# Redesigning a minibinder against bacterial acyl carrier protein

The target was a bacterial acyl carrier protein: MNSSTSTLDEVKDIIIQTLGIEDASRIADASTPLFGSIPELDSFAVLNLAMAIESRFGFEIDDSEFTAEVFETVGSLAGYVDCNRRQ

The starting design was a 75-residue minibinder: PSPEELERAEYLRKEIIIVDAKIGYIEKKGIPDPEIVAEFKQLEKDAIENNAGDPDKVLKLLKEIRKGVEEYAAQ

Backbone model:
């Protein structure tokens, strides 16, 4: 579903809102590294982001999928969310 | 530092962040035995502090702690 750019856009919005990012240009596209581009992304921020995603999309992140690989880029996170929201 | 050393250091930084977040996450999900949560936090602290000059060993220990957290959360 190509209108699924809304998942990527929603994930970007969640990141901006949860982390309080004032400069949205820091999150340029799906390949943007979360850890490399967002110095605010410490463990508390990752926890809050995970909880915000669960609340926004109504699913629970599997503990085995709570990994650095899933949080690697905006796109990897959005892809994970997209897979789980289509239940 | 070499590209390989930069990549390894960044991977270690990410793994520390994730393990810390996962420990906090089990506490938030209401599977709390506070002694178990405190034990995971101490294991992580010890792995980092006792092995500060050996990032490969820190990564190995953090992966073991991560598995322990995952197994605990799966109960």
């Amino acid at each position: 579903m190509n209108s699924s750019t809304s998942t990527l856009d929603e994930v970007k919005d969640i990141i901006i809102q949860t982390l309080g990012i004032e400069d949205a240009s820091r999150i340029a596209d799906a390949s943007t590294p979360l850890f490399g581009s967002i110095p605010e992304l410490d463990s508390f921020a990752v926890l809050n982001l995970a909880m915000a995603i669960e609340s926004r999309f109504g699913f629970e992140i599997d503990d085995s999928e709570f990994t650095a690989e899933v949080f690697e880029t905006v796109g990897s996170l959005a892809g994970y969310v997209d897979c789980n929201r289509r239940q | 530092p070499s590209p390989e050393e930069l990549e390894r250091a960044e991977y270690l930084r990410k793994e520390i962040i994730i393990v810390d977040a996962k420990i906090g996450y089990i506490e938030k999900k209401g599977i709390p035995d506070p002694e178990i949560v405190a034990e995971f936090k101490q294991l992580e602290k010890d792995a980092i502090e006792n092995n500060a000059g050996d990032p490969d060993k820190v990564l190995k220990l953090l992966k073991e702690i991560r598995k322990g957290v995952e197994e605990y959360a799966a109960q």

The site had a nonpolar centre, formed by target Phe35, Val46, Leu47 and Phe66, and an acidic rim including Glu54, Glu60, Asp63 and Glu72. The binder laid its first helix across it, with Ile17, Ile18 and Ala21 over the centre and Lys14, Lys22, Tyr25 and Lys29 toward the rim.

All the structures here were computed, and each outcome was inferred from those predictions rather than measured. Every step made one or more substitutions in the best binder so far, which we will call the reference.

1. The binder bearing Arg66 to Lys was predicted to stick better than the starting design, and it became the reference. Arg66, on the third helix, had only grazed target Thr67, and the lysine found no steady partner, so any benefit was probably indirect. Binder Lys22 gained a salt bridge to target Asp63, and binder Lys29 one to Glu54, although binder Glu70 also came near the like-charged Asp63.

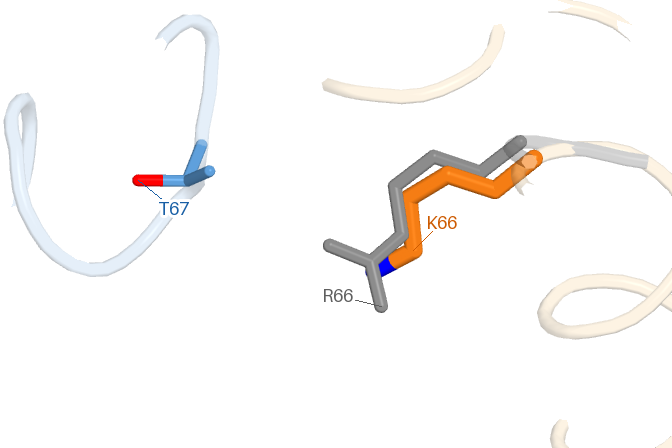
Arg66 to Lys beside target Thr67, with the old side chain gray, the new one orange and the target blue. These views use one predicted model apiece and draw its polar contacts as dashes; some don't hold up in repeat predictions, and the text doesn't count them.

2. Swapping in Asp20 to Ser, Tyr25 to Leu and Leu43 to Lys left predicted binding about the same, so the reference stayed. Leu25 kept the tyrosine's contacts with target Leu47 and Phe66 but could not hydrogen-bond to Glu54 or the Ile61 backbone. Ser20 only brushed target Ser43, where the aspartate had rested, and binder position 43 lay outside the interface. Perhaps the tyrosine's hydrogen bonds had been worth little.

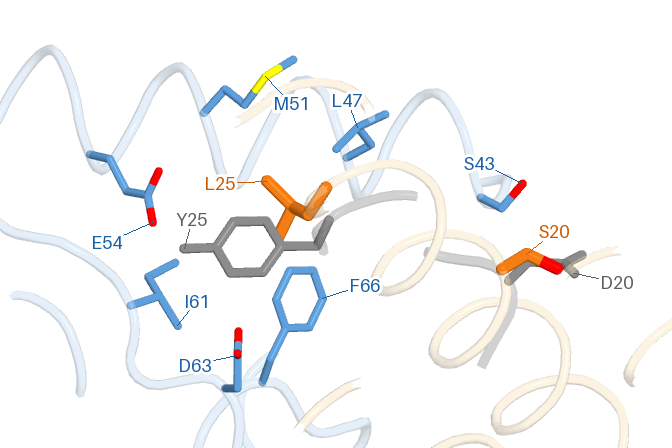
Tyr25 to Leu and Asp20 to Ser, near target Ser43, Leu47, Glu54 and Phe66.

3. Carrying Ile17 to Asn and Ile18 to Ser, the binder was severely impaired in predicted binding and could not be placed reliably. Both isoleucines had leaned on target Phe35, with Ile17 also covering Val46 and Ile18 reaching Thr67 and Ala68. Polar side chains are costly to bury and probably suited this patch poorly.

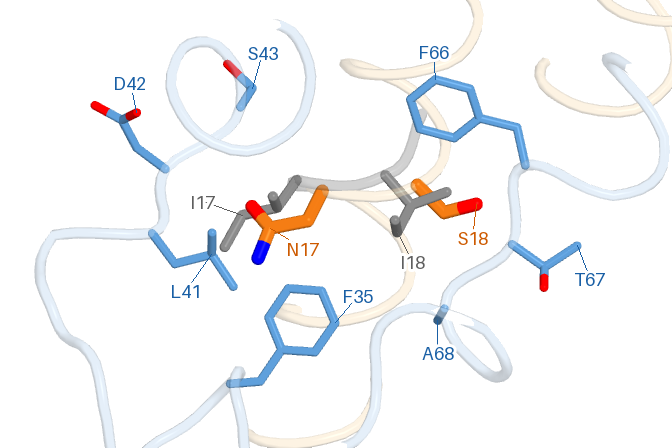
Ile17 to Asn and Ile18 to Ser, laid onto the reference pose near target Phe35, Ser43 and Ala68.

4. With Arg13 to Asp and Ala21 to Arg engineered in, the binder was modelled as a far looser partner, with no dependable bound arrangement. Arg13 had merely skimmed target Phe35 and Gly36, whereas Ala21 had nestled against Ser43, Val46 and Phe66. A long, charged arginine plausibly could not fit there, though neither substitution was tested alone.

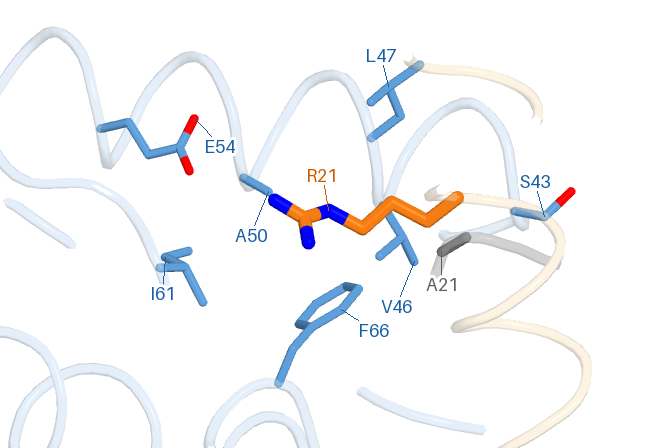
Ala21 to Arg among target Ser43, Val46, Leu47 and Phe66.

5. Within the binder, Tyr25 to Ala and Lys28 to Pro sharply decreased predicted affinity, leaving no trustworthy complex. Tyr25 had spanned target Leu47, Glu54 and Phe66, and Lys28 had lain against Met51. Alanine lacks that reach, and proline disrupts a helix's backbone hydrogen bonds, so either could have done the damage.

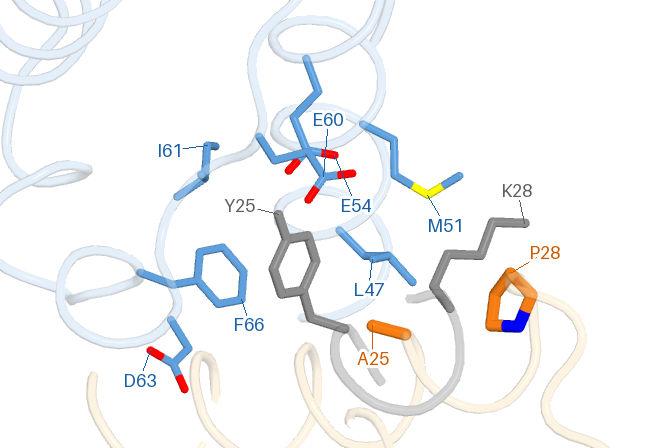
Tyr25 to Ala and Lys28 to Pro, near target Leu47, Met51, Glu54 and Phe66.

6. The binder bearing Pro3 to Glu was expected to stick about as well as the reference and was not kept. Neither residue, at the start of the first helix, held any lasting contact with the target. Binder Lys29 traded its salt bridge with target Glu54 for a hydrogen bond to the Ile61 backbone.

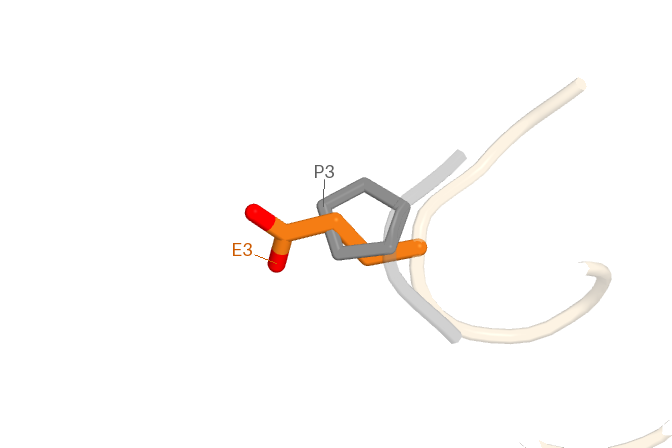
Pro3 to Glu, with no target residue near enough to draw.

7. Swapping in Tyr25 to Arg and Glu27 to Leu gave a far stronger predicted binder, the new reference. Arginine preserved the contacts with target Leu47, Phe66 and the Ile61 backbone while turning the hydrogen bond to Glu54 into a salt bridge. Binder Ile18, Asp20 and Ala21 also gained contacts. Position 27 stayed off the target, so the arginine's nonpolar stem and charged tip offered the likelier, though unproven, explanation.

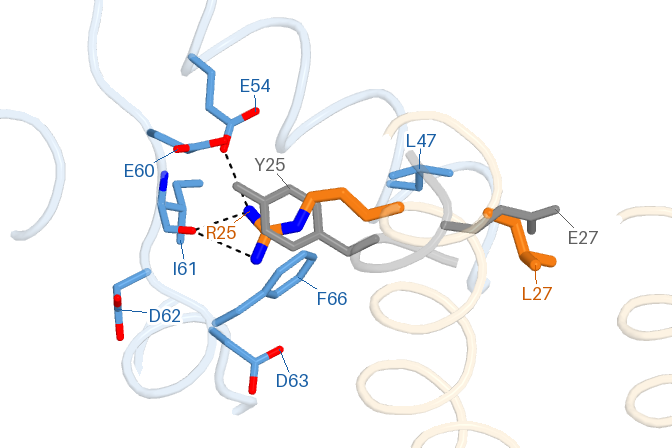
Tyr25 to Arg and Glu27 to Leu, with target Leu47, Glu54, Ile61 and Phe66.

8. Carrying Ile18 to Met, Lys28 to Arg and Lys66 to Glu, the binder was computed to bind less well than the reference. Met18 added contacts with target Val46 and Phe71, and Arg28 stayed on Met51. However, target Asp63 lost its salt bridges to binder Lys22 and to Lys66, which had reached it in the current reference. Reversing a charge near the acidic rim may have outweighed the methionine's wider reach.

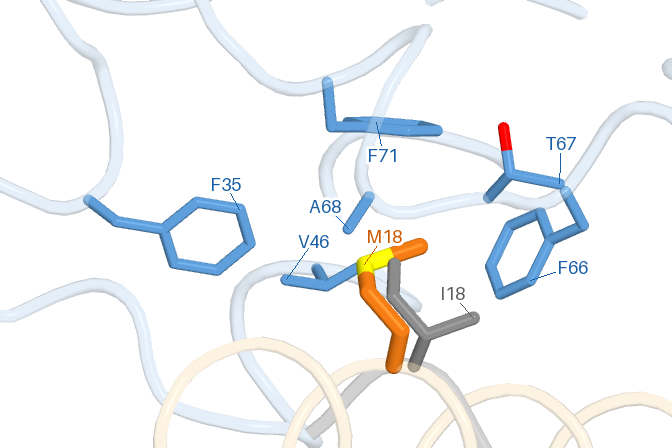
Ile18 to Met among target Phe35, Val46, Phe66 and Phe71.

9. Once Ile18 to Val and Lys22 to His were built in, the target was predicted to find the binder a looser partner. Valine touched the same residues as isoleucine. Histidine hydrogen-bonded to target Asp63 but lacked the lysine's salt bridge and its bonds to the Asp63 and Phe66 backbone. Binder Lys66 also lost its bridge, suggesting that a weaker hold on Asp63 contributed.

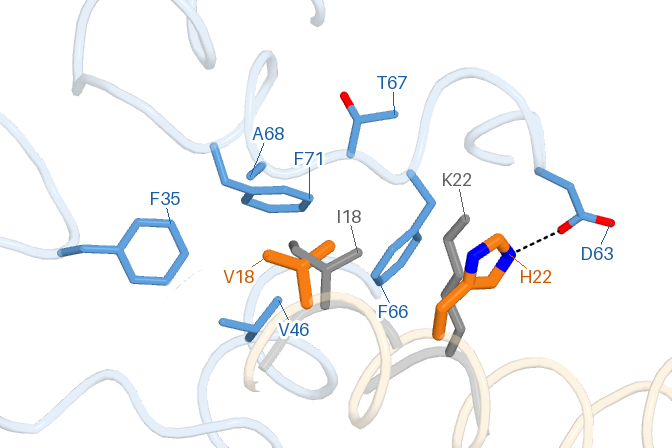
Ile18 to Val and Lys22 to His, near target Phe35, Asp63 and Phe66.

10. Together, Ile18 to Thr, Ala21 to Tyr and Lys22 to His greatly decreased computed affinity, and no reliable placement emerged. All three original side chains had met target Phe66. Added polarity at 18, crowding at 21 and lost charge at 22 were each plausible causes.

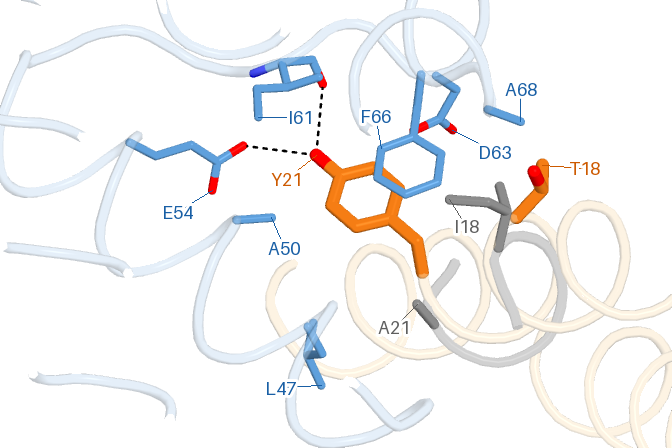
Ala21 to Tyr and Ile18 to Thr, near target Leu47, Phe66 and Ala68.

11. The binder bearing Lys22 to Arg, Arg25 to Lys and Glu49 to Asp was predicted to stick better and became the reference. Arg22 kept the lysine's interactions with target Asp63 and Phe66. Lys25 kept the arginine's contacts and bridged to Glu60 as well as Glu54, while binder Ile18 reached target Phe71. Position 49, on the second helix, remained uninvolved. Fuller pairing with the acidic rim may have explained the gain.

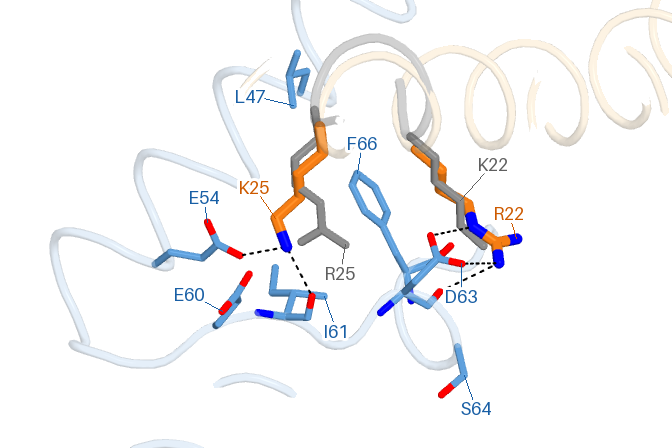
Arg25 to Lys and Lys22 to Arg, facing target Glu54, Glu60, Asp63 and Phe66.

12. Swapping in Ile18 to Tyr and Lys25 to Leu left a far weaker predicted binder. Despite its size, the tyrosine lost touch with target Phe66 and Phe71, and the leucine retained only Leu47, with no salt bridges. Binder Lys14 and Arg22 lost polar bonds too. Leucine had been tolerated in step 2, but there it had replaced a neutral residue, with no charge pairing to lose.

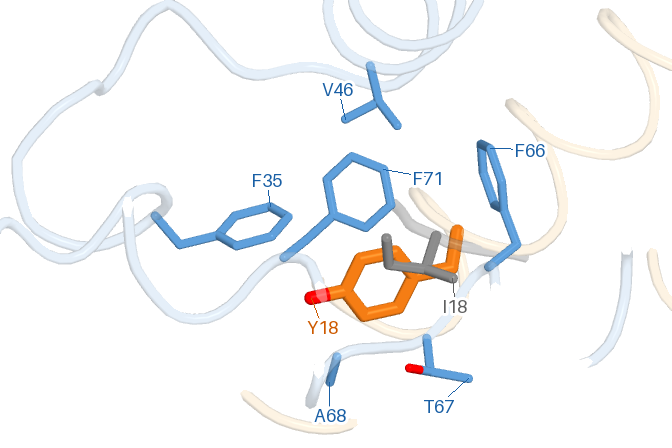
Ile18 to Tyr among target Phe35, Phe66, Ala68 and Phe71.

13. Carrying Ile17 to Met, Ile18 to Leu and Lys25 to Glu, the binder was heavily impaired in modelled binding. The two nonpolar replacements kept their target neighbours. Glu25, however, gave up the salt bridges and set a negative charge beside target Glu54, making repulsion the leading suspect. Binder Lys14 also parted from target Glu72.

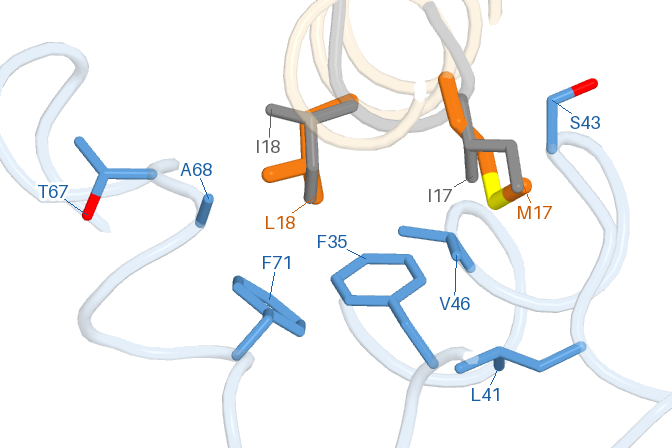
Ile18 to Leu and Ile17 to Met, near target Phe35, Val46 and Phe71.

14. With Pro55 to Leu and Gly68 to Glu engineered in, the binder was predicted to be an essentially unchanged partner, and the reference stood. Both positions lay on its third helix and had no stable target contact before or after, consistent with the neutral result.

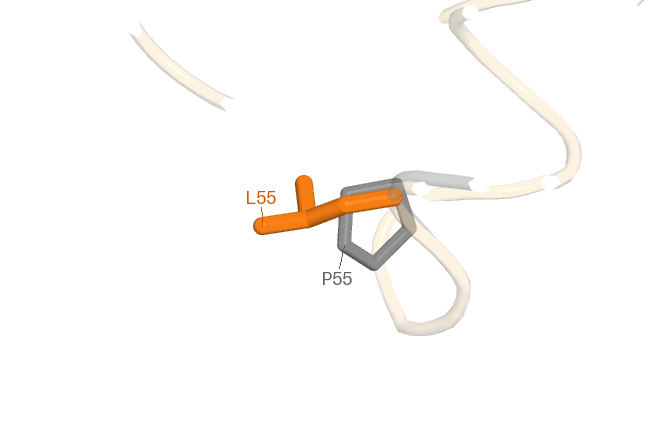
Pro55 to Leu, with no target residue within drawing range.

15. The substitutions Arg13 to Leu and Ala21 to Ile steeply decreased expected affinity and left the binder's position uncertain. In the reference, Arg13 had hydrogen-bonded to the backbone of target Phe35, which a leucine side chain cannot do. Isoleucine, although nonpolar, was probably too bulky for the alanine's niche among target Ser43, Val46, Leu47 and Phe66.

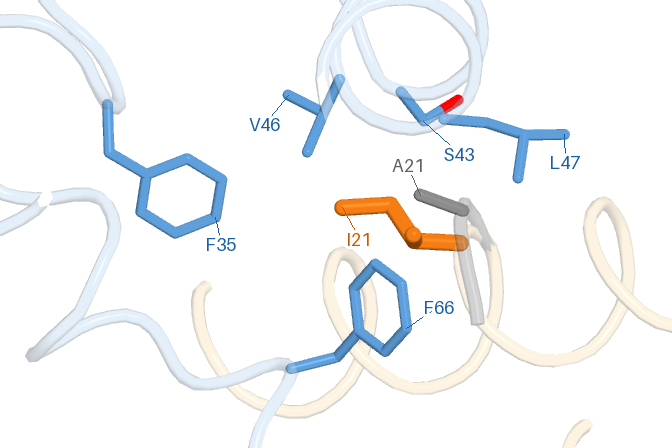
Ala21 to Ile among target Ser43, Val46, Leu47 and Phe66.

16. The binder bearing Lys25 to Tyr was predicted to stick worse than the reference. The restored tyrosine touched target Leu47, Met51 and Phe66 and hydrogen-bonded to Glu54, but the salt bridges to Glu54 and Glu60 disappeared, and binder Arg22 changed backbone partners. This lone substitution isolated position 25, suggesting that positive charge mattered more there than aromatic surface.

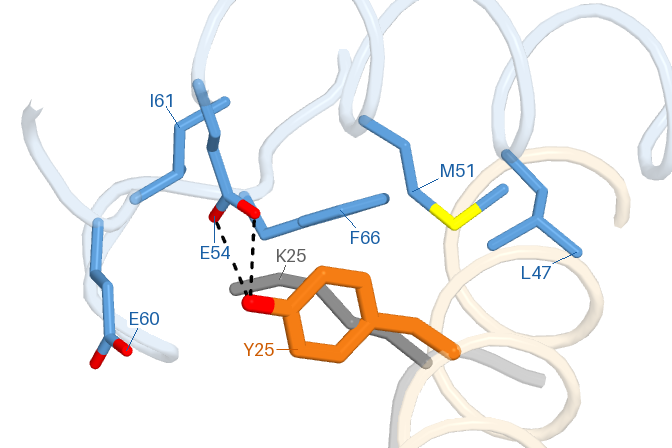
Lys25 to Tyr, near target Leu47, Met51, Glu54 and Glu60.

17. Swapping in Ala21 to Leu and Arg22 to Val produced a far weaker predicted binder, with no credible docked structure. Leucine presumably crowded the space beside target Val46 and Phe66, while valine could not supply the arginine's salt bridge to Asp63 or its bonds to the target backbone.

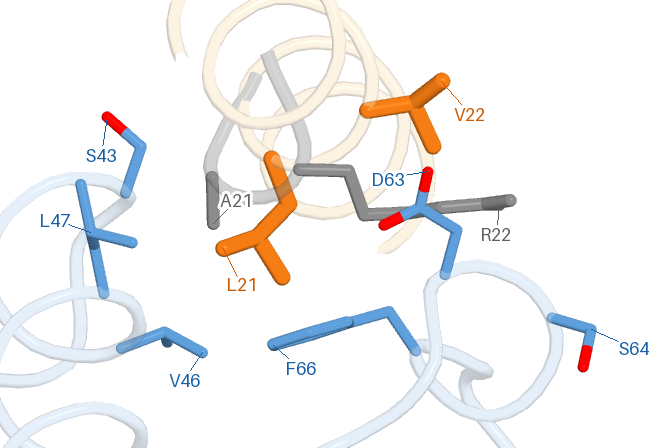
Ala21 to Leu and Arg22 to Val, near target Val46, Asp63 and Phe66.

The best design overall came from step 11 and was predicted to bind far better than the start. Steps 1, 7 and 11 gave it the net substitutions Lys22 to Arg, Tyr25 to Lys, Glu27 to Leu, Glu49 to Asp and Arg66 to Lys.

Its sequence was: PSPEELERAEYLRKEIIIVDARIGKILKKGIPDPEIVAEFKQLEKDAIDNNAGDPDKVLKLLKEIKKGVEEYAAQ

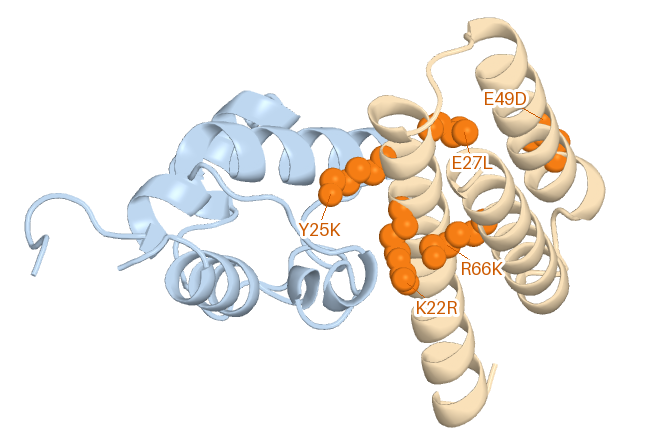
The final complex, with the target pale blue, the binder pale orange and side chains that differ from the start as orange spheres.

So what did this target want? The predictions favored one helix with a close-fitting nonpolar centre: binder Ile17 and Ile18 around target Phe35, and a small alanine at 21 against target Val46, Leu47 and Phe66. Every variant that altered these positions fared worse, although each carried several substitutions.

Around that centre, the predictions favored long, positive side chains: arginine or lysine at 22 for target Asp63, and lysine or arginine at 25 for the patch around Glu54 and Glu60. Binder Lys14, Lys29 and Lys66 added further salt bridges to the rim. The predictions argued against polar or aromatic replacements for the isoleucines, bulk at 21, loss of positive charge at 22 or 25, an acid facing the rim, and proline within the binding stretch of the helix.